The target is a glycerophosphoryl diester phosphodiesterase from Bacillota: MNNPCAAHRGWSNKAPENTLAAFQKAIEQPHIDMIELDVQLSRDGVPVVIHDFTLERTTNGTGYVGDYTLKELKQLDAGSWYSEAFAGETIPTFEEVLQLVKGKKKLNIELKCAGDWYPGIEKKVIELIRQYGMESSVVITSFHHANIREVSRLAPDLKKGLLIDGMPLLLDEQLEVTGATVLSMYYPFLTETFVRSYRDRGIEFIAWTIDQPEEMKRVAALDEGIVICTNEPERYLELRVYTEKT

The starting design is a 67-residue minibinder: RPFPGKDPEDLQAYYRLIREYRASGADTPAEKEAEFQRFAARVADPGLVARLQEAFDIYLYERDVGP

This is the structural model for those sequences.
């Protein structure tokens, strides 16, 4: 079992999700191949790393991320919800993550957008990727597929993917229109036939979010190239060792 | 503008809930619900229990379902 492993929001079972601490934990594990993270904009247009549109689940703040300046967001505690050991962790900027990760791990960068939110996020993220020379080490993904079409318009050279929670009709047309070469899908929708068909045409797959060992085994068996995205990389890595012994 | 913060007692209860849940190793939906009920049994204020249940449901959803 040699499928690549992606750490969902960093090694989020060892440190608070989407923090520099969680990314550092993932960097320190050589068998984690990729780090997944979520990007939004502050009110003053700075790319910041946080999953929810609101602040309450992972910080001591309330309200919408996009309603606060970077300076205001940086005053929040993003680690205490996880444990006292991480009290004082902050919401990172995307630039801080690039500084930490450059040359060490690949990134799956989710543009966390809905509706008409965060205009211009594509250009800001692309410019930072180029500033840090990480063009060959990233994939840009989004549920808001218009983001991906815009990435293709601005940066046809960057790898990009469609996030999908379902099995859509007209998928070939969607891939063509957006320029996506990656399908990042909720894992129960994956079958061997579906995955093989698109893999044979050069499409890469990311399956998320798989924390149960039995489901890790099942999805890994569909195709060796599927990236296993998990909150619990330690379970996948241990599963590989156990399976080899048996 | 000043930061709107959570109610301090609600915030500390939420931190305790999530930290205890994470330490428990609860894995299946039934185990996760049992872990919440065990915590909630130690909370005297039914209004706080209701707010914590809502926060816990959101926490599990955004951890387990979102990419």
């Amino acid at each position: 079992m040699n499928n690549p492993c992606a750490a969902h929001r960093g090694w989020s079972n060892k440190a608070p999700e989407n923090t520099l601490a969680a990314f550092q934990k993932a960097i320190e594990q050589p068998h984690i191949d990729m780090i997944e993270l979520d990007v939004q904009l502050s009110r003053d247009g700075v790319p910041v790393v946080i999953h929810d549109f609101t602040l309450e689940r992972t910080t001591n703040g309330t309200g919408y991320v996009g309603d606060y300046t970077l300076k205001e967001l940086k005053q929040l505690d993003a680690g205490s919800w996880y444990s006292e050991a991480f009290a004082g962790e902050t919401i990172p900027t995307f630039e801080e993550v690039l500084q930490l990760v450059k040359g060490k791990k690949k990134l799956n960068i989710e543009l966390k957008c809905a509706g008409d939110w965060y205009p211009g996020i594509e250009k800001k993220v692309i410019e930072l990727i180029r500033q840090y020379g990480m063009e060959s080490s990233v994939v840009i993904t989004s549920f808001h597929h218009a983001n991906i079409r815009e990435v293709s318009r601005l940066a046809p050279d960057l790898k990009k993917g469609l996030l999908i929670d379902g099995m859509p009709l007209l998928l070939d047309e969607q891939l063509e229109v957006t320029g996506a070469t990656v399908l990042s899908m909720y894992y129960p929708f994956l079958t061997e036939t579906f995955v093989r068909s698109y893999r044979d045409r050069g499409i890469e797959f990311i399956a998320w979010t798989i924390d149960q060992p039995e489901e890790m085994k099942r999805v890994a068996a569909l195709d060796e190239g599927i990236v296993i995205c998990t909150n619990e990389p330690e379970r996948y890595l241990e599963l590989r060792v156990y399976t080899e012994k048996t | 503008r000043p930061f709107p913060g959570k109610d301090p007692e609600d915030l500390q209860a939420y931190y305790r809930l999530i930290r205890e849940y994470r330490a428990s190793g609860a894995d299946t939906p039934a185990e996760k619900e049992a872990e919440f009920q065990r915590f909630a049994a130690r909370v005297a204020d039914p209004g706080l229990v209701a707010r914590l249940q809502e926060a816990f449901d959101i926490y599990l959803y955004e951890r387990d379902v979102g990419p």

The site is mostly loops. The binder's first helix lies along target Ser80 to Glu84, and its third helix sets Tyr59 against target Arg57 and Trp81. Binder Arg63 pairs with target Asp211 and Glu232, and binder Asp27 with target Arg235. The binder's tail, ending in Gly66 and Pro67, reaches in among target His8, Arg9, His51 and Trp208. All structures and binding outcomes here are predicted, not measured.

## Step 1: Leu11Phe and Glu62Leu

If the binder takes Leu11Phe and Glu62Leu, the complex is predicted to form less readily. Phe11 keeps leucine's contact with target Asn60 and adds Thr62. Leu62 still meets target Arg9 and Arg57 but gives up His51 and Asp52, and binder Arg22 loses a hydrogen bond to target Asn13. Leucine may suit this polar patch poorly, though either mutation could be responsible. The starting design remains the current lead.

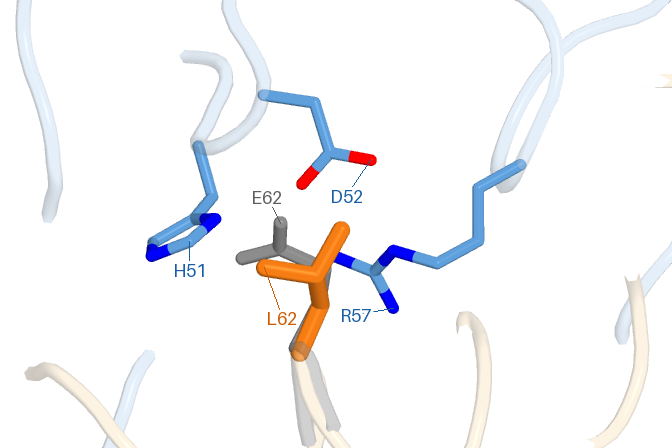
Glu62Leu beside target His51, Asp52 and Arg57, with the old side chain gray, the new one orange and target residues blue. Only one of the repeated predictions is pictured each time, with dashes for its possible hydrogen bonds; the description keeps to bonds found in a majority of the models.

## Step 2: Asp27Leu and Arg63Lys

The binder with Asp27Leu and Arg63Lys is a far weaker predicted hit than the current lead. It cannot be placed reliably, so we have only the old contacts to reason from. Leucine cannot reproduce Asp27's bonds to target Gln212 and Arg235, and lysine may not span target Asp211 and Glu232 as arginine does. Both mutations are dropped.

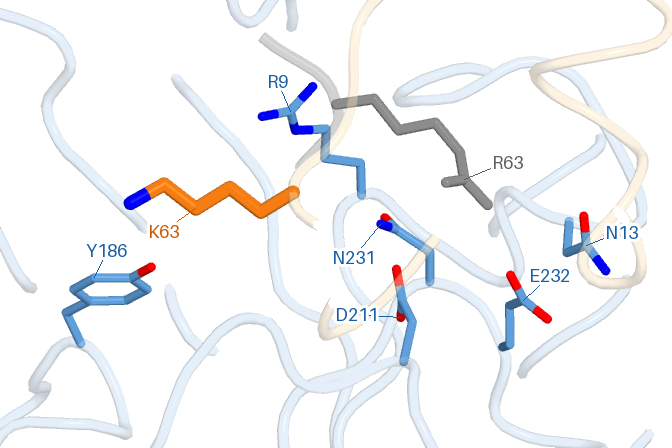
Arg63Lys, overlaid on the earlier pose, near target Asp211, Asn231 and Glu232.

## Step 3: Phe3Tyr and Glu62Asn

With Phe3Tyr and Glu62Asn, the modelled complex seems about as tightly bound. Binder residue 3 goes from grazing target Leu76 to grazing Asn60. Asn62 preserves glutamate's contacts while removing a negative charge beside target Asp52, with no evident net reward. Binder Arg22 again loses its bond to target Asn13, so that bond looks dispensable. The current lead stays.

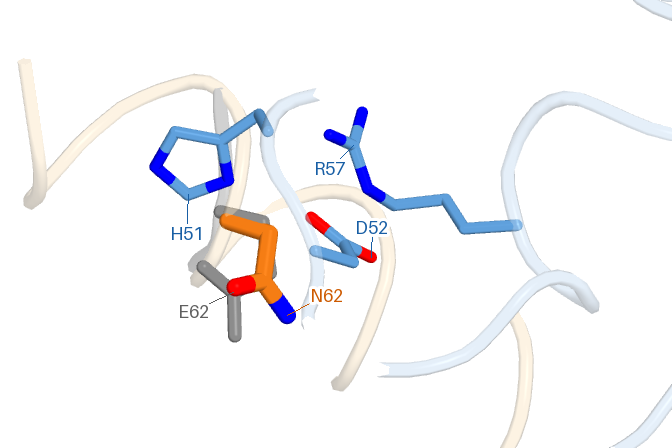
Glu62Asn with target His51, Asp52 and Arg57.

## Step 4: Gly5Arg

After Gly5Arg, predicted affinity stays roughly put. Glycine only brushes target Thr62, whereas arginine rests against target Asn60. The binder's loop evidently has room for a long side chain, but the added contact brings no clear benefit and the mutation is not kept.

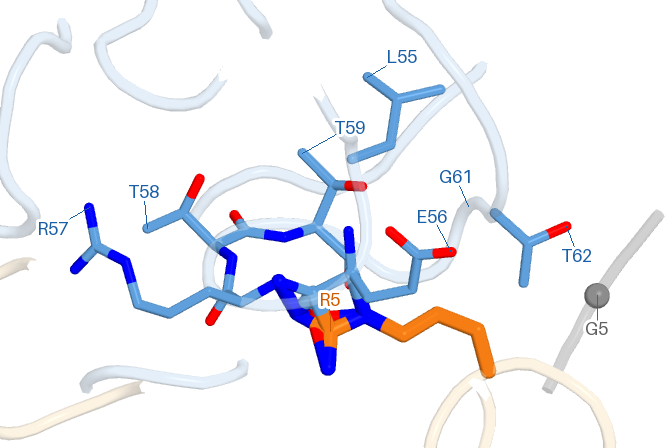
Gly5Arg, with the old binder overlaid on the new pose, near target Glu56, Arg57 and Thr62.

## Step 5: Gly5Asn and Ile18Leu

If Gly5Asn and Ile18Leu are made together, the complex is expected to form far less readily. No dependable binding geometry emerges. In the current lead, Gly5 hardly meets the target, while Ile18 leans on target Trp81. Since position 5 accepts arginine, suspicion falls on the changed branching at position 18, but this pair cannot establish that. Neither is retained.

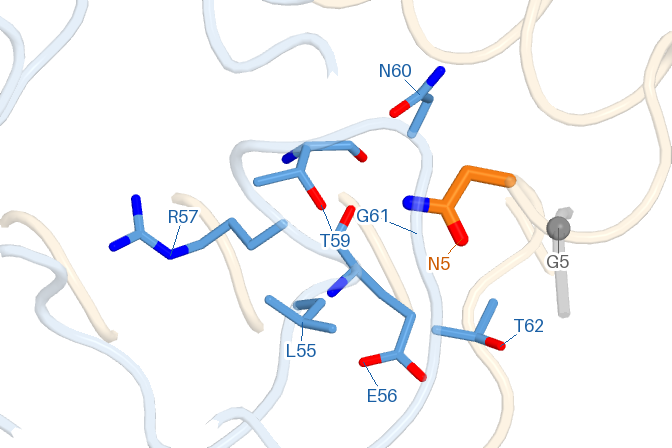
Gly5Asn, overlaid on the earlier pose, near target Glu56, Asn60 and Thr62.

## Step 6: Leu11Lys and Lys32Arg

Leu11Lys with Lys32Arg gives a weaker computed hit than the current lead. Lys11 trades packing against target Asn60 for hydrogen bonds to the backbone of target Glu56 and Thr59. Binder residue 32 has no lasting target contact in either form. Elsewhere, binder Phe3 gains contact with target Arg57, and binder Glu62 stops packing against target Asp52. Perhaps the new bonds fail to repay the cost of stripping water from lysine. The pair is set aside.

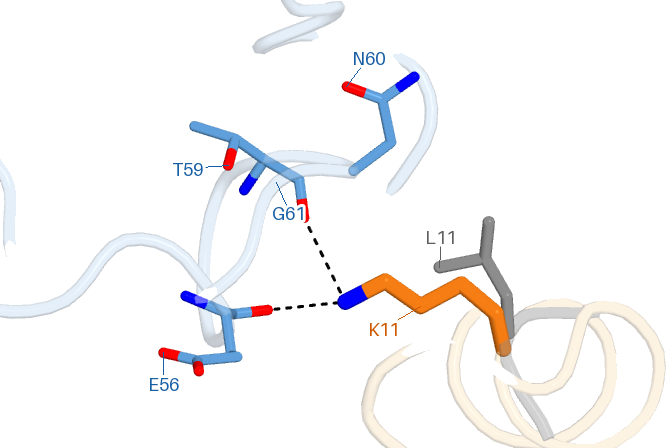
Leu11Lys with target Glu56, Thr59, Asn60 and Gly61.

## Step 7: Lys6Val and Glu62Leu

With Lys6Val and Glu62Leu, the predicted complex seems more loosely bound. Val6 still touches target Thr62 but loses lysine's hydrogen bond and packing with target Glu56. Leu62 again lets go of target His51 and Asp52. Its recurrence strengthens the case against leucine here, though it has not been tested alone. The current lead is unchanged.

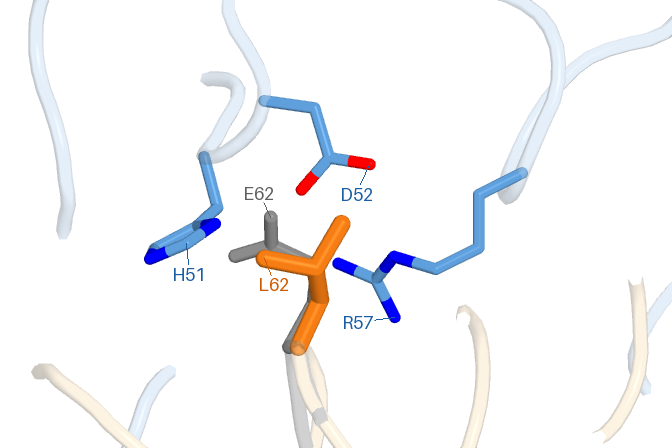
Glu62Leu alongside target His51, Asp52 and Arg57.

## Step 8: Pro4Met

Following Pro4Met, affinity is expected to hold about level. Proline skims target Gly61 and Thr62, and methionine finds no consistent partner. This position seems to contribute little, and proline stays.

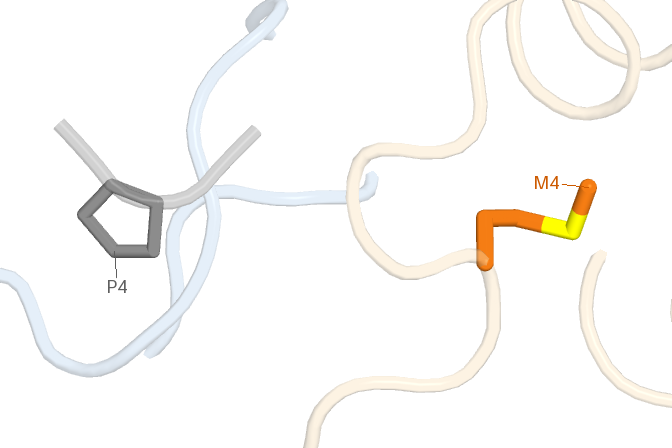
Pro4Met, with the old binder overlaid on the new pose and no target residue near enough to draw.

## Step 9: Tyr59Glu

If the binder undergoes Tyr59Glu, the complex is predicted to form much less readily. Tyrosine lies against target Arg57 and Trp81, and glutamate replaces that packing with a salt bridge to the arginine. As a lone mutation, this is informative: the broad aromatic face appears to be worth much more here than a complementary charge. Tyr59 is kept.

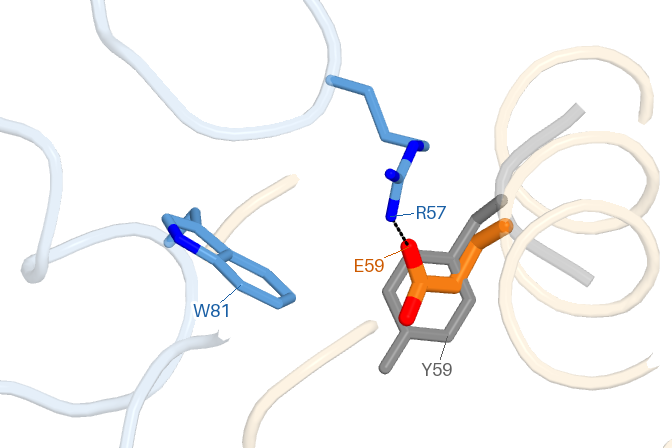
Tyr59Glu with target Arg57 and Trp81.

## Step 10: Phe3Leu

The Phe3Leu binder is predicted to be a comparable hit to the current lead. Where phenylalanine only grazes target Leu76, leucine settles against target Tyr68, Glu72 and Leu76. Extra packing on this patch apparently adds little, and the mutation is not adopted.

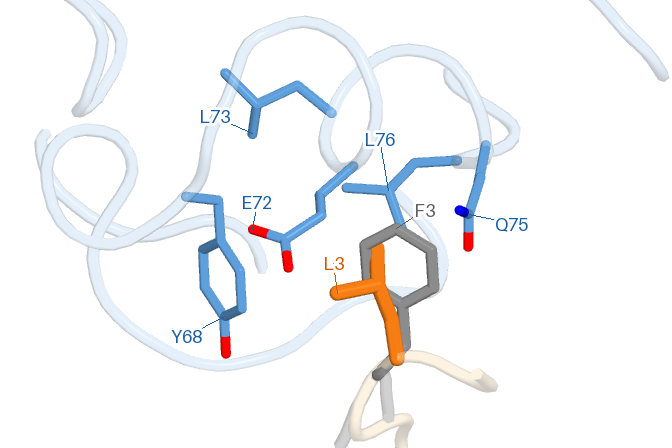
Phe3Leu near target Tyr68, Glu72 and Leu76.

## Step 11: Glu62Gln and Asp64Pro

With Glu62Gln and Asp64Pro, the modelled complex seems far more loosely bound. The original acids sit near target Asp52 and Asp211, respectively, so removing them could ease repulsion, yet the variant has no trustworthy placement. Given that asparagine is tolerated at position 62, proline is the likelier cause. It lacks a backbone amide hydrogen and could distort the binder's third helix next to Arg63. Both mutations are discarded.

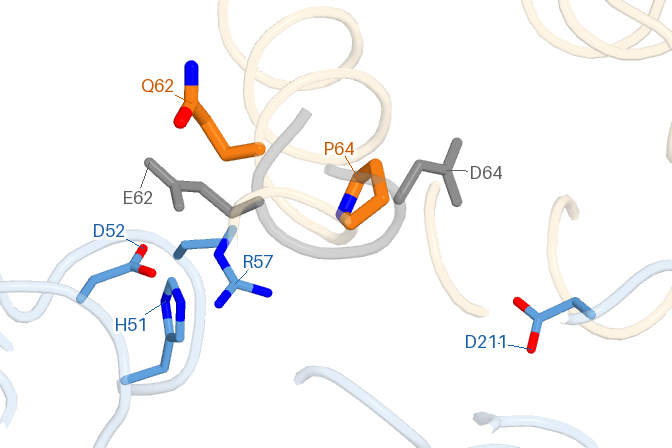
Glu62Gln and Asp64Pro with target His51, Asp52, Arg57 and Asp211.

## Step 12: Gly5Ala and Arg19Gly

After Gly5Ala and Arg19Gly, predicted affinity falls sharply. The variant's position on the target is uncertain. In the current lead, Arg19 bonds to the backbone of target Ser80, lies against Ser83 and pairs with Glu84. Glycine removes that side chain and tends to destabilize helices, which seems a likelier explanation than a methyl group at the marginal position 5. Neither mutation goes forward.

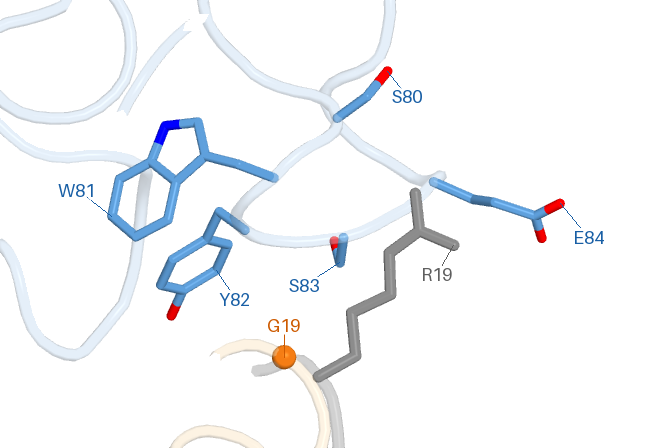
Arg19Gly beside target Ser80, Ser83 and Glu84.

## Step 13: Gly66Thr

If the binder takes Gly66Thr, the complex is expected to form more readily. Threonine keeps glycine's backbone hydrogen bonds to target His8, Arg9 and Thr209, and adds side-chain bonds to target Arg9 and His51. Binder Arg63 also gains packing against target Asn231. A small hydroxyl-bearing residue probably suits this polar pocket because it reaches new partners without displacing the backbone. This variant becomes the current lead.

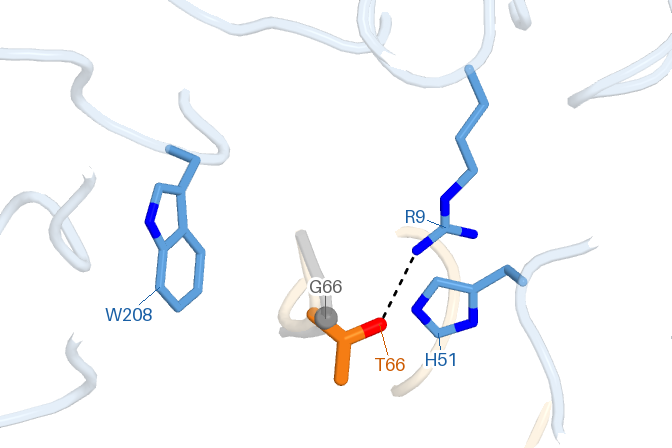
Gly66Thr among target Arg9, His51 and Trp208.

## Step 14: Glu62Phe

Adding Glu62Phe gives a far weaker predicted hit than the current lead. The ring retains glutamate's contact with target Arg57 and adds packing against His51 and Asp52, but binder Arg63 loses its salt bridge to target Asp211. Merely covering this patch is evidently insufficient. A bulky nonpolar group may sit poorly among its charges and disturb the neighboring binder arginine. Glu62 stays.

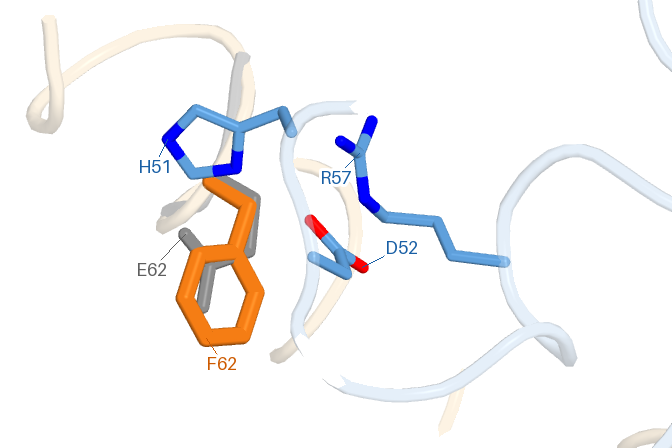
Glu62Phe with target His51, Asp52 and Arg57.

## Step 15: Gly5Leu and Val65His

With Gly5Leu and Val65His, the computed complex seems more tightly bound. Both positions remain marginal: residue 5 shifts from brushing target Thr62 to brushing Glu56, and residue 65, already grazing target Trp208, now also grazes Tyr186. Binder Phe3 moves from target Leu76 onto Glu56 and Arg57, while binder Lys6 releases target Glu56. That rearrangement may help, but the contacts do not clearly explain the gain or assign it to either mutation. Both join the current lead.

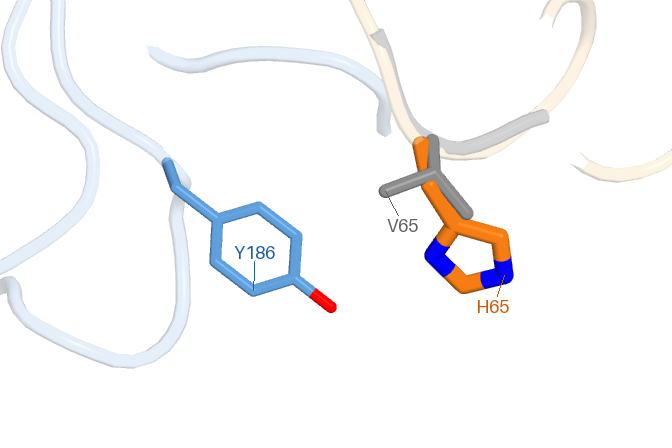
Val65His beside target Tyr186.

## Step 16: Lys6Leu

Following Lys6Leu, affinity is predicted to stay about the same. Leucine gives up lysine's remaining contact with target Thr62, while binder Tyr59 regains packing against target Arg57. Position 6 seems to matter little in this background, and the mutation is not kept.

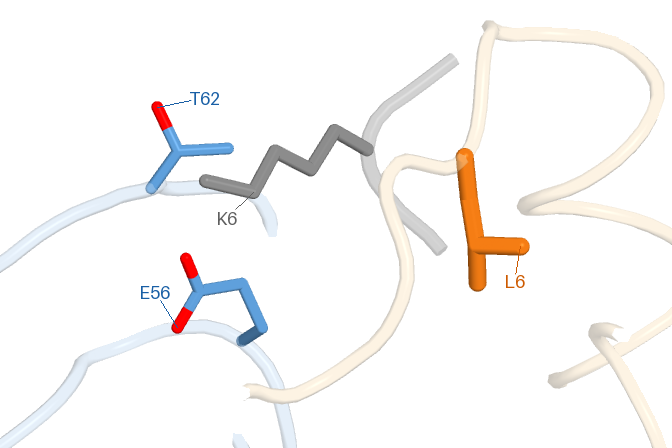
Lys6Leu near target Glu56 and Thr62.

## What the target wants

The best design carries Gly5Leu, Val65His and Gly66Thr, and is predicted to bind far better than the start, with a confidently modelled interface.

Its sequence is: RPFPLKDPEDLQAYYRLIREYRASGADTPAEKEAEFQRFAARVADPGLVARLQEAFDIYLYERDHTP

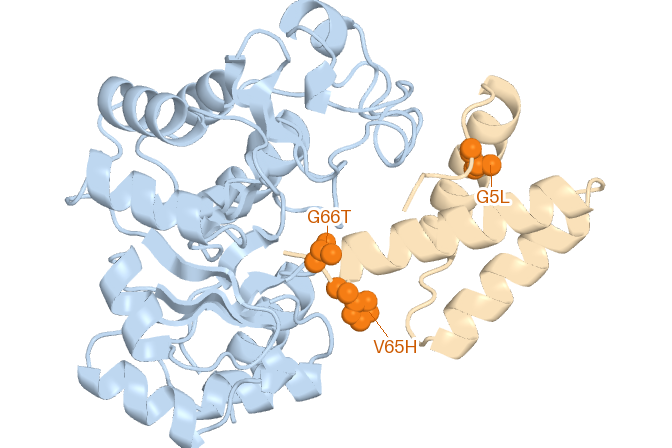
The final complex, with the target pale blue, the binder pale orange and the side chains from Gly5Leu, Val65His and Gly66Thr as orange spheres.

The predictions favor a binder tail whose backbone bonds into the pocket at target His8, Arg9 and His51, with threonine's hydroxyl at position 66 and Pro67 against target Phe143, Leu163 and Trp208. They also favor an aromatic ring at binder position 59 against target Trp81, and a polar residue, glutamate or asparagine, at 62. Binder Ile18 and the charged anchors Arg19, Asp27 and Arg63 look worth preserving, although each was changed only as part of a pair. Leu5 and His65 are favored together, while the binder's loop from 3 to 6 otherwise tolerates several substitutions without gain.

The predictions argue against an acid at binder position 59, large hydrophobic groups at 62 and, less certainly, lysine at 11 or helix breakers at 19 and 64. An added contact is a poor guide on its own, especially when it comes at the expense of aromatic packing or an existing salt bridge.